The target is the CdiI immunity protein domain-containing protein from Catenuloplanes.

Target sequence: MDREEMRAHFTERLRTWREEIMTKPDWEAVRDFMGEFVHDWGGEDEFRAELHRAMRPDPWRMGYLLRSFEAFMADPPRDGTLAWLVEGYGNWGVDYGTDEKYIEILGYLLRILREEYAAVEAERQACG

Starting antibody Fv, numbered sequentially along its heavy (H:) and light (L:) chains: VH: EVQLVESGGGLVQPGGSLRLSCAASGFSLKSYRIHWVRQAPGKGLEWVAGIISDDGTTYYADSVKGRFTISADTSKNTAYLQMNSLRAEDTAVYYCARAKGMNFRKIAYWGQGTLVTVSS VL: DIQMTQSPSSLSASVGDRVTITCRASQDISKRLAWYQQKPGKAPKLLISWTDYLESGVPSRFSGSGSGTDFTLTISSLQPEDFATYYCQQALSNPPTFGQGTKVEIK

The two are predicted to dock like this:
């Protein structure tokens, strides 16, 4: 396999992998985010550091997560999914929980995710 | 790794006082929810008290309210349970425990326990 | 306070048996239910939260189900290390309350 054939194979593998990720429902991306980064919340500073470390090796994946999370928040379900994502999967207990409170928590997390993504992207541009 | 080590248990007379300590390591006490849960000999688990170390909010079981005080010293990464006006029914192994994340009632990490015996 | 009632109080089983433990809450707690395992002389260990969420490192032979007031812990094939006392706990409101426990013993 010559160099151009190898580039084509690598590009196709990357495209296929990205398509698989993009076929998942937005709530699955949020669920996986809650389970990876939020389930043992140790404060905002630790959360930002963890996000920063996760984003540096794979900014495409984290950029896709951000867009999925934003799309999810544009029309959040009212069927108990928010309670399951926040309290069940994210271990974020809410006394007298309402969908409005769960949206507030998710919005706070999304804001930080957005800020850290922008910071990592600025860092990459500075390095060329 | 998350570790919680209780100390301060022992024999005390009814009406006496005792202070339990819970030394935390592997995490900052400031950011987490700490509980005391007790278990009388041969009996089940009973939640006693909880604290949100960041804002100092405390919660107590009715059986101990007014007699026990939970507190935290974040500079020493240590939580405390001050037990006053002790009664025979307070005899138990006392566990210090930490909630997972922001779920106050998901009690994921436990110490080894310290025995408190209230007897004449 | 929300009362949690476990059944049975104890059971005898052999290695390889399917074991089922039930827990009933005095009111609807949705899915806010946790299961703990405790071995003699040891602290409890969190196995399951949110009715059916297996905690990290917990073997897949453990499972939980239920909603509302009736909940079940199942061990699909009992192993020697599973002989212990199991507690359910409601996580809906303060005070968090535990069932009285179910002791699983060697037959």
């Amino acid at each position: 396999m010559d160099r151009e054939e190898m580039r084509a194979h690598f590009t196709e593998r990357l495209r296929t992998w990205r398509e698989e990720i993009m076929t998942k429902p937005d709530w699955e991306a949020v669920r996986d985010f809650m389970g990876e980064f939020v389930h043992d919340w140790g404060g905002e500073d630790e959360f930002r550091a963890e996000l920063h470390r996760a984003m540096r090796p794979d900014p495409w994946r984290m950029g896709y997560l951000l867009r999925s999370f934003e799309a999810f928040m544009a029309d959040p379900p009212r069927d108990g999914t928010l309670a399951w994502l926040v309290e069940g999967y994210g271990n974020w207990g809410v006394d007298y929980g309402t969908d409005e409170k769960y949206i507030e928590i998710l919005g706070y997390l999304l804001r930080i995710l957005r800020e850290e993504y922008a910071a990592v992207e600025a860092e990459r541009q500075a390095c060329g | 790794e998350v570790q919680l080590v209780e100390s301060g248990g022992g024999l005390v007379q009814p009406g006496g006082s005792l202070r339990l300590s819970c030394a935390a390591s592997g995490f900052s006490l400031k950011s987490y929810r700490i509980h005391w849960v007790r278990q009388a000999p041969g009996k089940g688990l009973e939640w006693v008290a909880g604290i949100i170390s960041d804002d100092g909010t405390t919660y107590y079981a009715d059986s101990v309210k007014g007699r026990f005080t939970i507190s935290a010293d974040t500079s020493k990464n240590t939580a405390y349970l001050q037990m006053n006006s002790l009664r025979a029914e307070d005899t138990a192994v006392y566990y210090c425990a930490r909630a997972k994340g922001m779920n106050f009632r998901k009690i994921a990490y436990w110490g080894q326990g310290t025995l408190v015996t209230v007897s004449s | 306070d929300i009362q949690m009632t476990q059944s049975p109080s104890s059971l005898s089983a052999s290695v390889g048996d399917r074991v089922t433990i039930t827990c009933r809450a005095s009111q609807d707690i949705s899915k806010r239910l946790a299961w703990y395992q405790q071995k003699p002389g040891k602290a409890p260990k969190l196995l399951i939260s949110w009715t059916d969420y297996l905690e990290s490192g917990v073997p897949s032979r453990f499972s939980g189900s239920g909603s509302g007031t009736d909940f079940t812990l199942t061990i699909s094939s009992l192993q020697p290390e599973d002989f212990a006392t199991y507690y359910c706990q409601q996580a809906l409101s303060n005070p968090p309350t535990f069932g009285q426990g179910t002791k699983v013993e060697i037959k």

All structures and effects on binding described here were computed, not measured.

## Mutant 1

Phenylalanine went in place of H:Met102, which lay against target Trp41 and Trp92, and tyrosine in place of L:Arg32, which formed a salt bridge with target Glu87 and a hydrogen bond with Tyr102. The swaps made the antibody a poorer predicted binder. No reliable placement emerged, though tyrosine cannot supply the charge that Glu87 paired with.

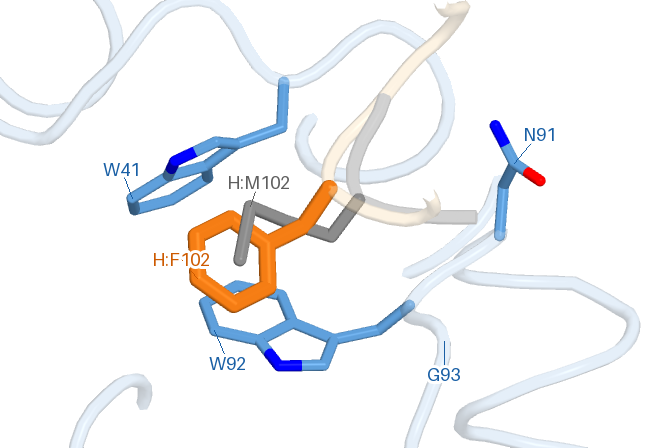
Phenylalanine replacing H:Met102 near Trp41 and Trp92, with the old side chain gray, the new orange and the target blue. Only one of the repeated predictions is pictured each time, with dashes for its possible hydrogen bonds; the description keeps to bonds found in a majority of the models.

## Mutant 2

Methionine replaced H:Ser31, which hydrogen-bonded to the target's Gly42 backbone, and tyrosine replaced H:Asn103, which met Asn91 backbone to backbone. Predicted binding worsened. The binding geometry was uncertain, but larger side chains may fit poorly so near the target's main chain.

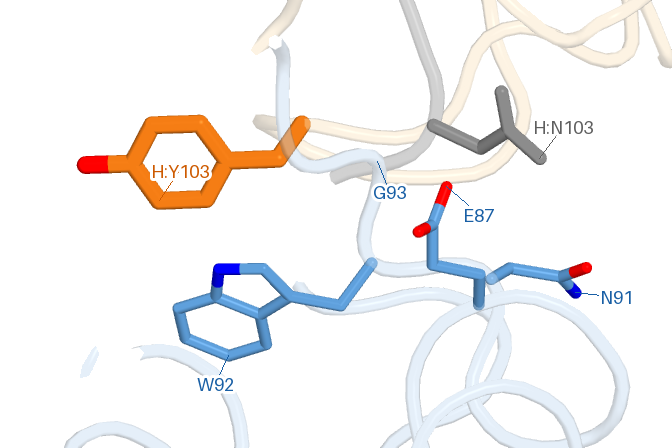
Tyrosine replacing H:Asn103 near Asn91, overlaid on the earlier pose.

## Mutant 3

Glutamine took the place of H:Ser31, beside target Gly42, and tyrosine that of H:Gly101, whose backbone hydrogen-bonded to Asp40. Grafting these onto the working design loosened its predicted grip. Without a dependable pose, crowding at the former glycine was only a possible explanation.

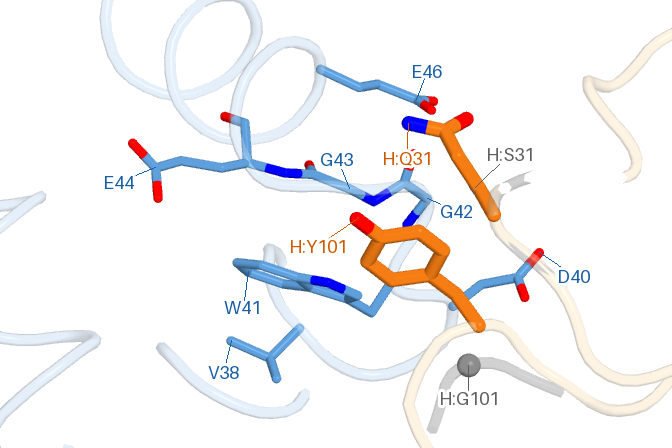
Tyrosine replacing H:Gly101 and glutamine replacing H:Ser31, overlaid on the earlier pose near Asp40 and Gly42.

## Mutant 4

Glycine replaced L:Trp50, which covered target Ala83, Trp84, Glu87 and Gly88, and phenylalanine replaced L:Tyr53, which rested on Tyr89. The effect was to reduce predicted binding. The complex could not be modelled with confidence; removing tryptophan's broad ring from that helix was the likelier cause.

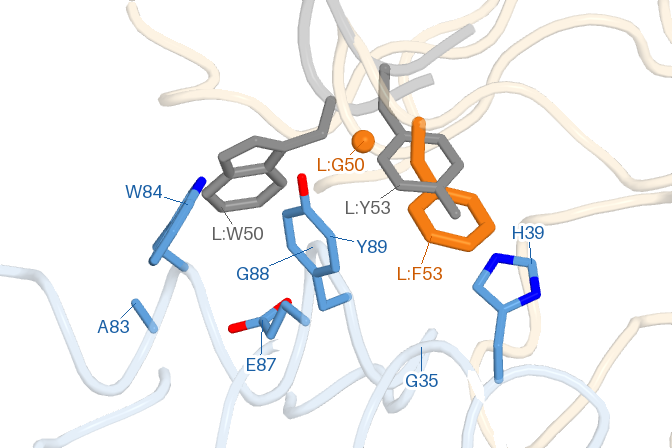
Glycine replacing L:Trp50 and phenylalanine replacing L:Tyr53, near Trp84 and Tyr89.

## Mutant 5

Proline went in place of H:Ser53, which had no lasting target contact, and isoleucine in place of L:Tyr53, the neighbor of target Tyr89. The predicted interaction was greatly strengthened, and this became the working design.

Isoleucine settled against Gly88 as well as Tyr89. Glycine leaves a helix surface exposed, which a compact, branched hydrocarbon may cover well. Proline made no steady contact but could have stiffened its loop, so the credit could not be divided.

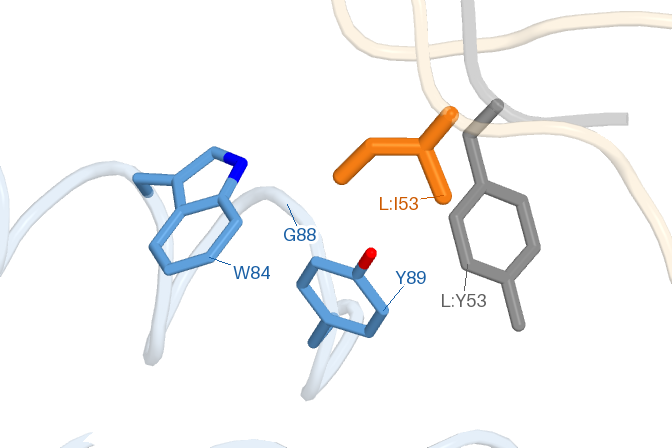
Isoleucine replacing L:Tyr53 beside Gly88 and Tyr89.

## Mutant 6

Glutamate replaced L:Asp52 and aspartate replaced L:Leu92; neither old residue touched the target consistently. The pair made the antibody a better predicted binder, and both swaps joined the working design.

L:Glu52 only grazed target Trp84, and L:Asp92 grazed Asp95, which hardly explained the gain. However, L:Arg32 acquired a hydrogen bond to the target's Val94 backbone, so the benefit may have been indirect.

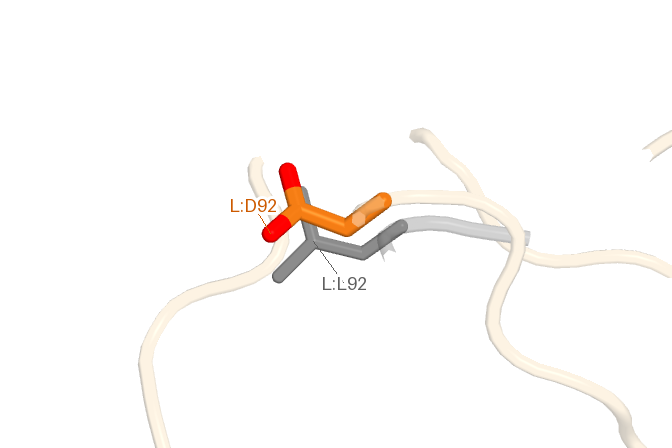
Aspartate replacing L:Leu92, with no target residue near enough to draw.

## Mutant 7

Phenylalanine again replaced H:Met102, against target Trp41 and Trp92, while tyrosine returned in place of L:Ile53, against Gly88 and Tyr89. Predicted binding worsened sharply.

Phenylalanine kept methionine's contacts, including backbone hydrogen bonds to Asn91 and Gly93. Tyrosine traded Gly88 for His39, and H:Lys100 and H:Asn103 gained hydrogen bonds to Asn91. Losing the fit over Gly88 may have outweighed those gains, although phenylalanine could share the blame.

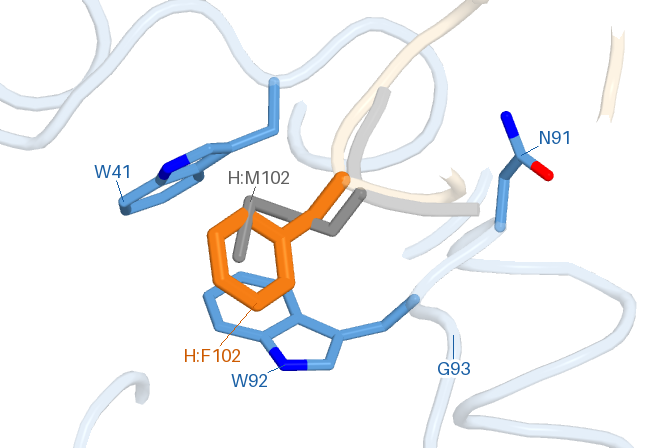
Phenylalanine replacing H:Met102 beside Trp41 and Trp92.

## Mutant 8

Tyrosine replaced H:Ser31, the hydrogen-bond partner of target Gly42, and phenylalanine replaced L:Glu52, which brushed Trp84. Adding these to the working design loosened its predicted grip. Phenylalanine made fuller contact with Trp84, while tyrosine touched Gly42 without the hydrogen bond. Extra aromatic contact apparently did not make up for the polar groups removed.

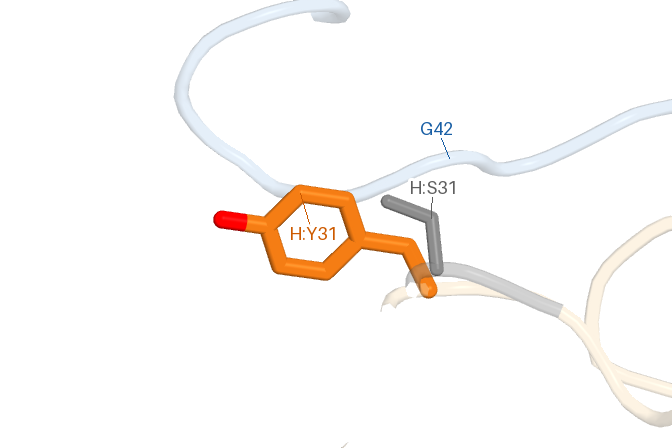
Tyrosine replacing H:Ser31 beside Gly42.

## Mutant 9

Asparagine replaced H:Tyr32, which lay along target Asp40, Trp41 and Gly42 and hydrogen-bonded to the Asp40 backbone. Phenylalanine replaced L:Ile53, over Gly88 and Tyr89. Together they greatly reduced predicted binding.

Asparagine made no steady contact, and the salt bridge from H:Arg98 to Asp40 disappeared. Phenylalanine, like tyrosine before it, touched His39 and Tyr89 but missed Gly88. Both patches probably suffered, despite new hydrogen bonds to Asn91 and His39.

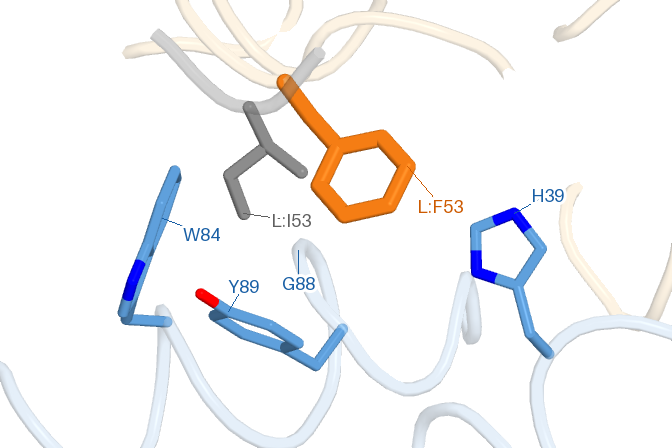
Phenylalanine replacing L:Ile53 near His39, Gly88 and Tyr89.

## Mutant 10

Leucine went in place of H:Met102, against target Trp41 and Trp92, and methionine in place of L:Arg32, which bonded to Glu87 and the Val94 backbone. The predicted interaction was weakened. Leucine preserved the old contacts, and H:Tyr109 gained a hydrogen bond to Asp40. Methionine merely skimmed Glu87, pointing to arginine's lost charge and hydrogen bonding as the likelier cost.

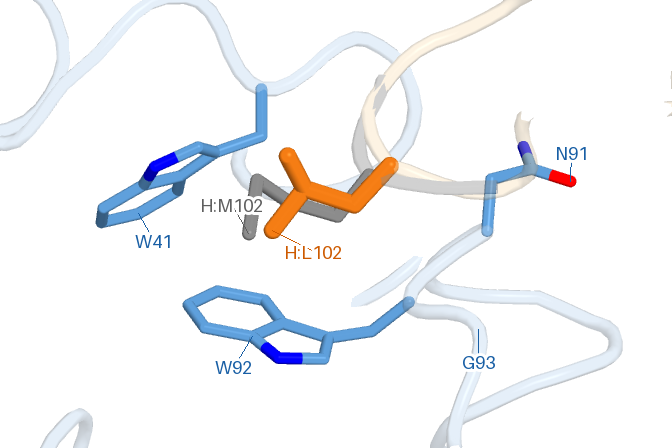
Leucine replacing H:Met102 beside Trp41 and Trp92.

## Mutant 11

Lysine replaced L:Trp50, on the target helix around Trp84 and Gly88, and leucine replaced L:Glu52, at the edge of Trp84. The swaps made the antibody a far poorer predicted binder. No trustworthy pose was found. Lysine could in principle pair with Glu87, but like glycine it lacks the flat surface this helix seemed to need.

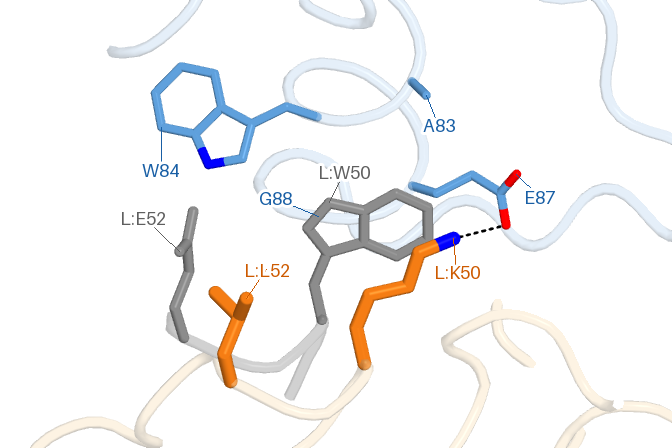
Lysine replacing L:Trp50 and leucine replacing L:Glu52, near Trp84 and Glu87.

## Mutant 12

Aspartate replaced L:Ile53, against target Gly88 and Tyr89, and threonine replaced L:Asp92, which lightly touched Asp95. Predicted binding worsened greatly.

The new aspartate hydrogen-bonded to Trp84 but gave up isoleucine's packing, suggesting that a charge suited this patch poorly. Threonine made no lasting contact, and L:Arg32 lost its bond to Val94, consistent with L:Asp92 helping to position that arginine.

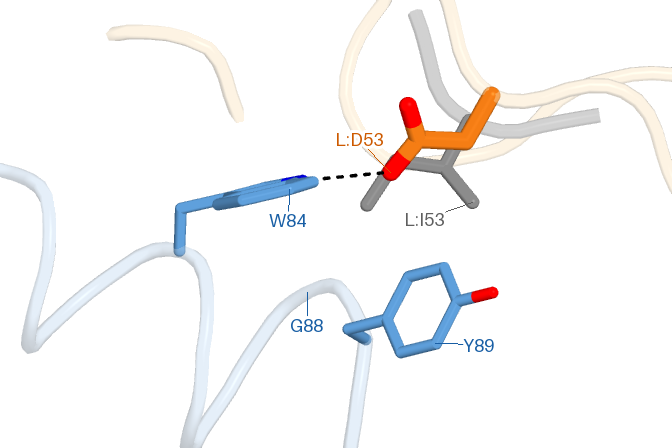
Aspartate replacing L:Ile53 near Trp84, Gly88 and Tyr89.

## Mutant 13

Asparagine took the place of H:Ser31 and leucine that of H:Gly101, residues that hydrogen-bonded to target Gly42 and Asp40 respectively. Grafting them in loosened the predicted grip severely.

Both bonds vanished, leaving only glancing contacts. H:Tyr32 came away from Trp41 and Gly42, and H:Met102 lost its backbone bond to Asn91. H:Lys100 gained a salt bridge to Asp40, but the added bulk had probably pushed the heavy-chain loops out of position.

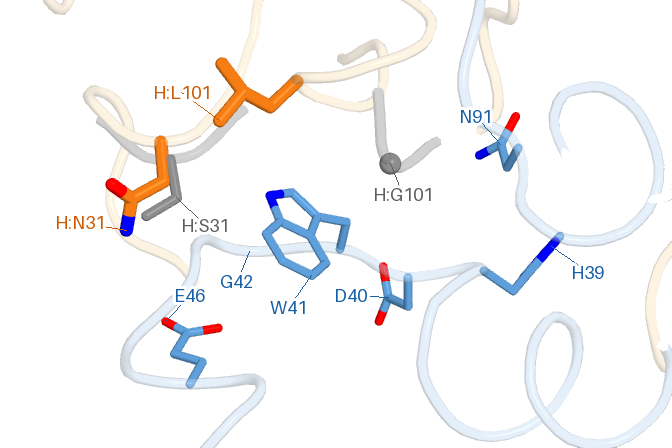
Asparagine replacing H:Ser31 and leucine replacing H:Gly101, near Asp40, Trp41 and Gly42.

## Mutant 14

Tryptophan replaced H:Tyr32, which lined the target from Asp40 to Gly42, and methionine replaced H:Arg98, the salt-bridge partner of Asp40. The effect was to reduce predicted binding. Neither newcomer held a steady contact, and H:Gly101 lost its bond to Asp40. Bonds around Asn91 and His39 rearranged, apparently without making up for the loss at Asp40.

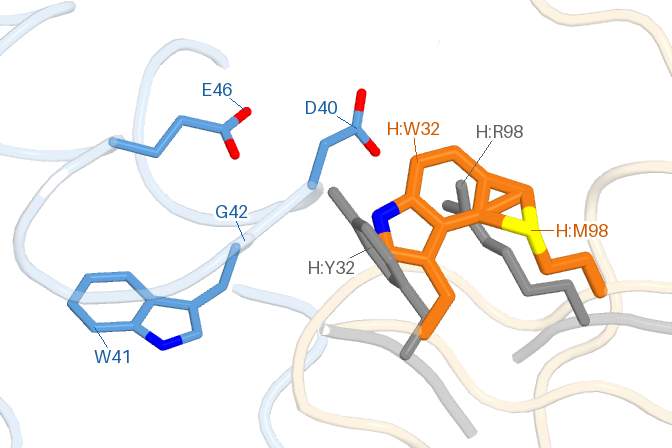
Tryptophan replacing H:Tyr32 and methionine replacing H:Arg98, near Asp40 and Gly42.

## What the target wants

Mutant 6 was the best design, carrying H:Pro53, L:Glu52, L:Ile53 and L:Asp92. Its predicted binding was far better than the starting antibody's, with a confidently modelled interface.

Final sequence: VH: EVQLVESGGGLVQPGGSLRLSCAASGFSLKSYRIHWVRQAPGKGLEWVAGIIPDDGTTYYADSVKGRFTISADTSKNTAYLQMNSLRAEDTAVYYCARAKGMNFRKIAYWGQGTLVTVSS VL: DIQMTQSPSSLSASVGDRVTITCRASQDISKRLAWYQQKPGKAPKLLISWTEILESGVPSRFSGSGSGTDFTLTISSLQPEDFATYYCQQADSNPPTFGQGTKVEIK

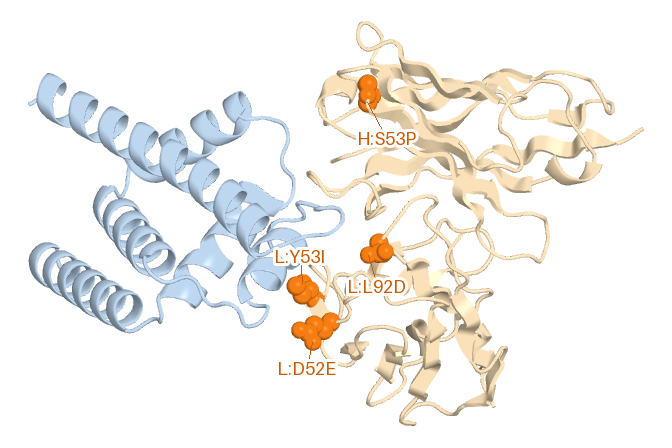
The final complex, with the target pale blue, the binder pale orange and the changed side chains as orange spheres.

Because swaps came in pairs, preferences at single positions remained inferences. Along the target's Asp40 to Gly42 loop, the predictions favored small residues at H:31 and H:101, tyrosine at H:32 and arginine at H:98. They favored flexible, hydrophobic H:Met102 against Trp41 and Trp92, with its backbone and that of H:Asn103 bonded to the target's Asn91 loop. H:Lys100, H:Lys106 and the salt bridge from H:Arg105 to Asp95 also contributed contacts, but were never varied.

On the light chain, the predictions favored a broad aromatic at L:50, a compact hydrophobe at L:53 over Gly88 and Tyr89, and arginine at L:32 facing Glu87, with acidic residues at L:52 and L:92. They disfavored bulk beside the target's backbone, rings or negative charge at L:53, and removing the arginines that paired with its acidic side chains.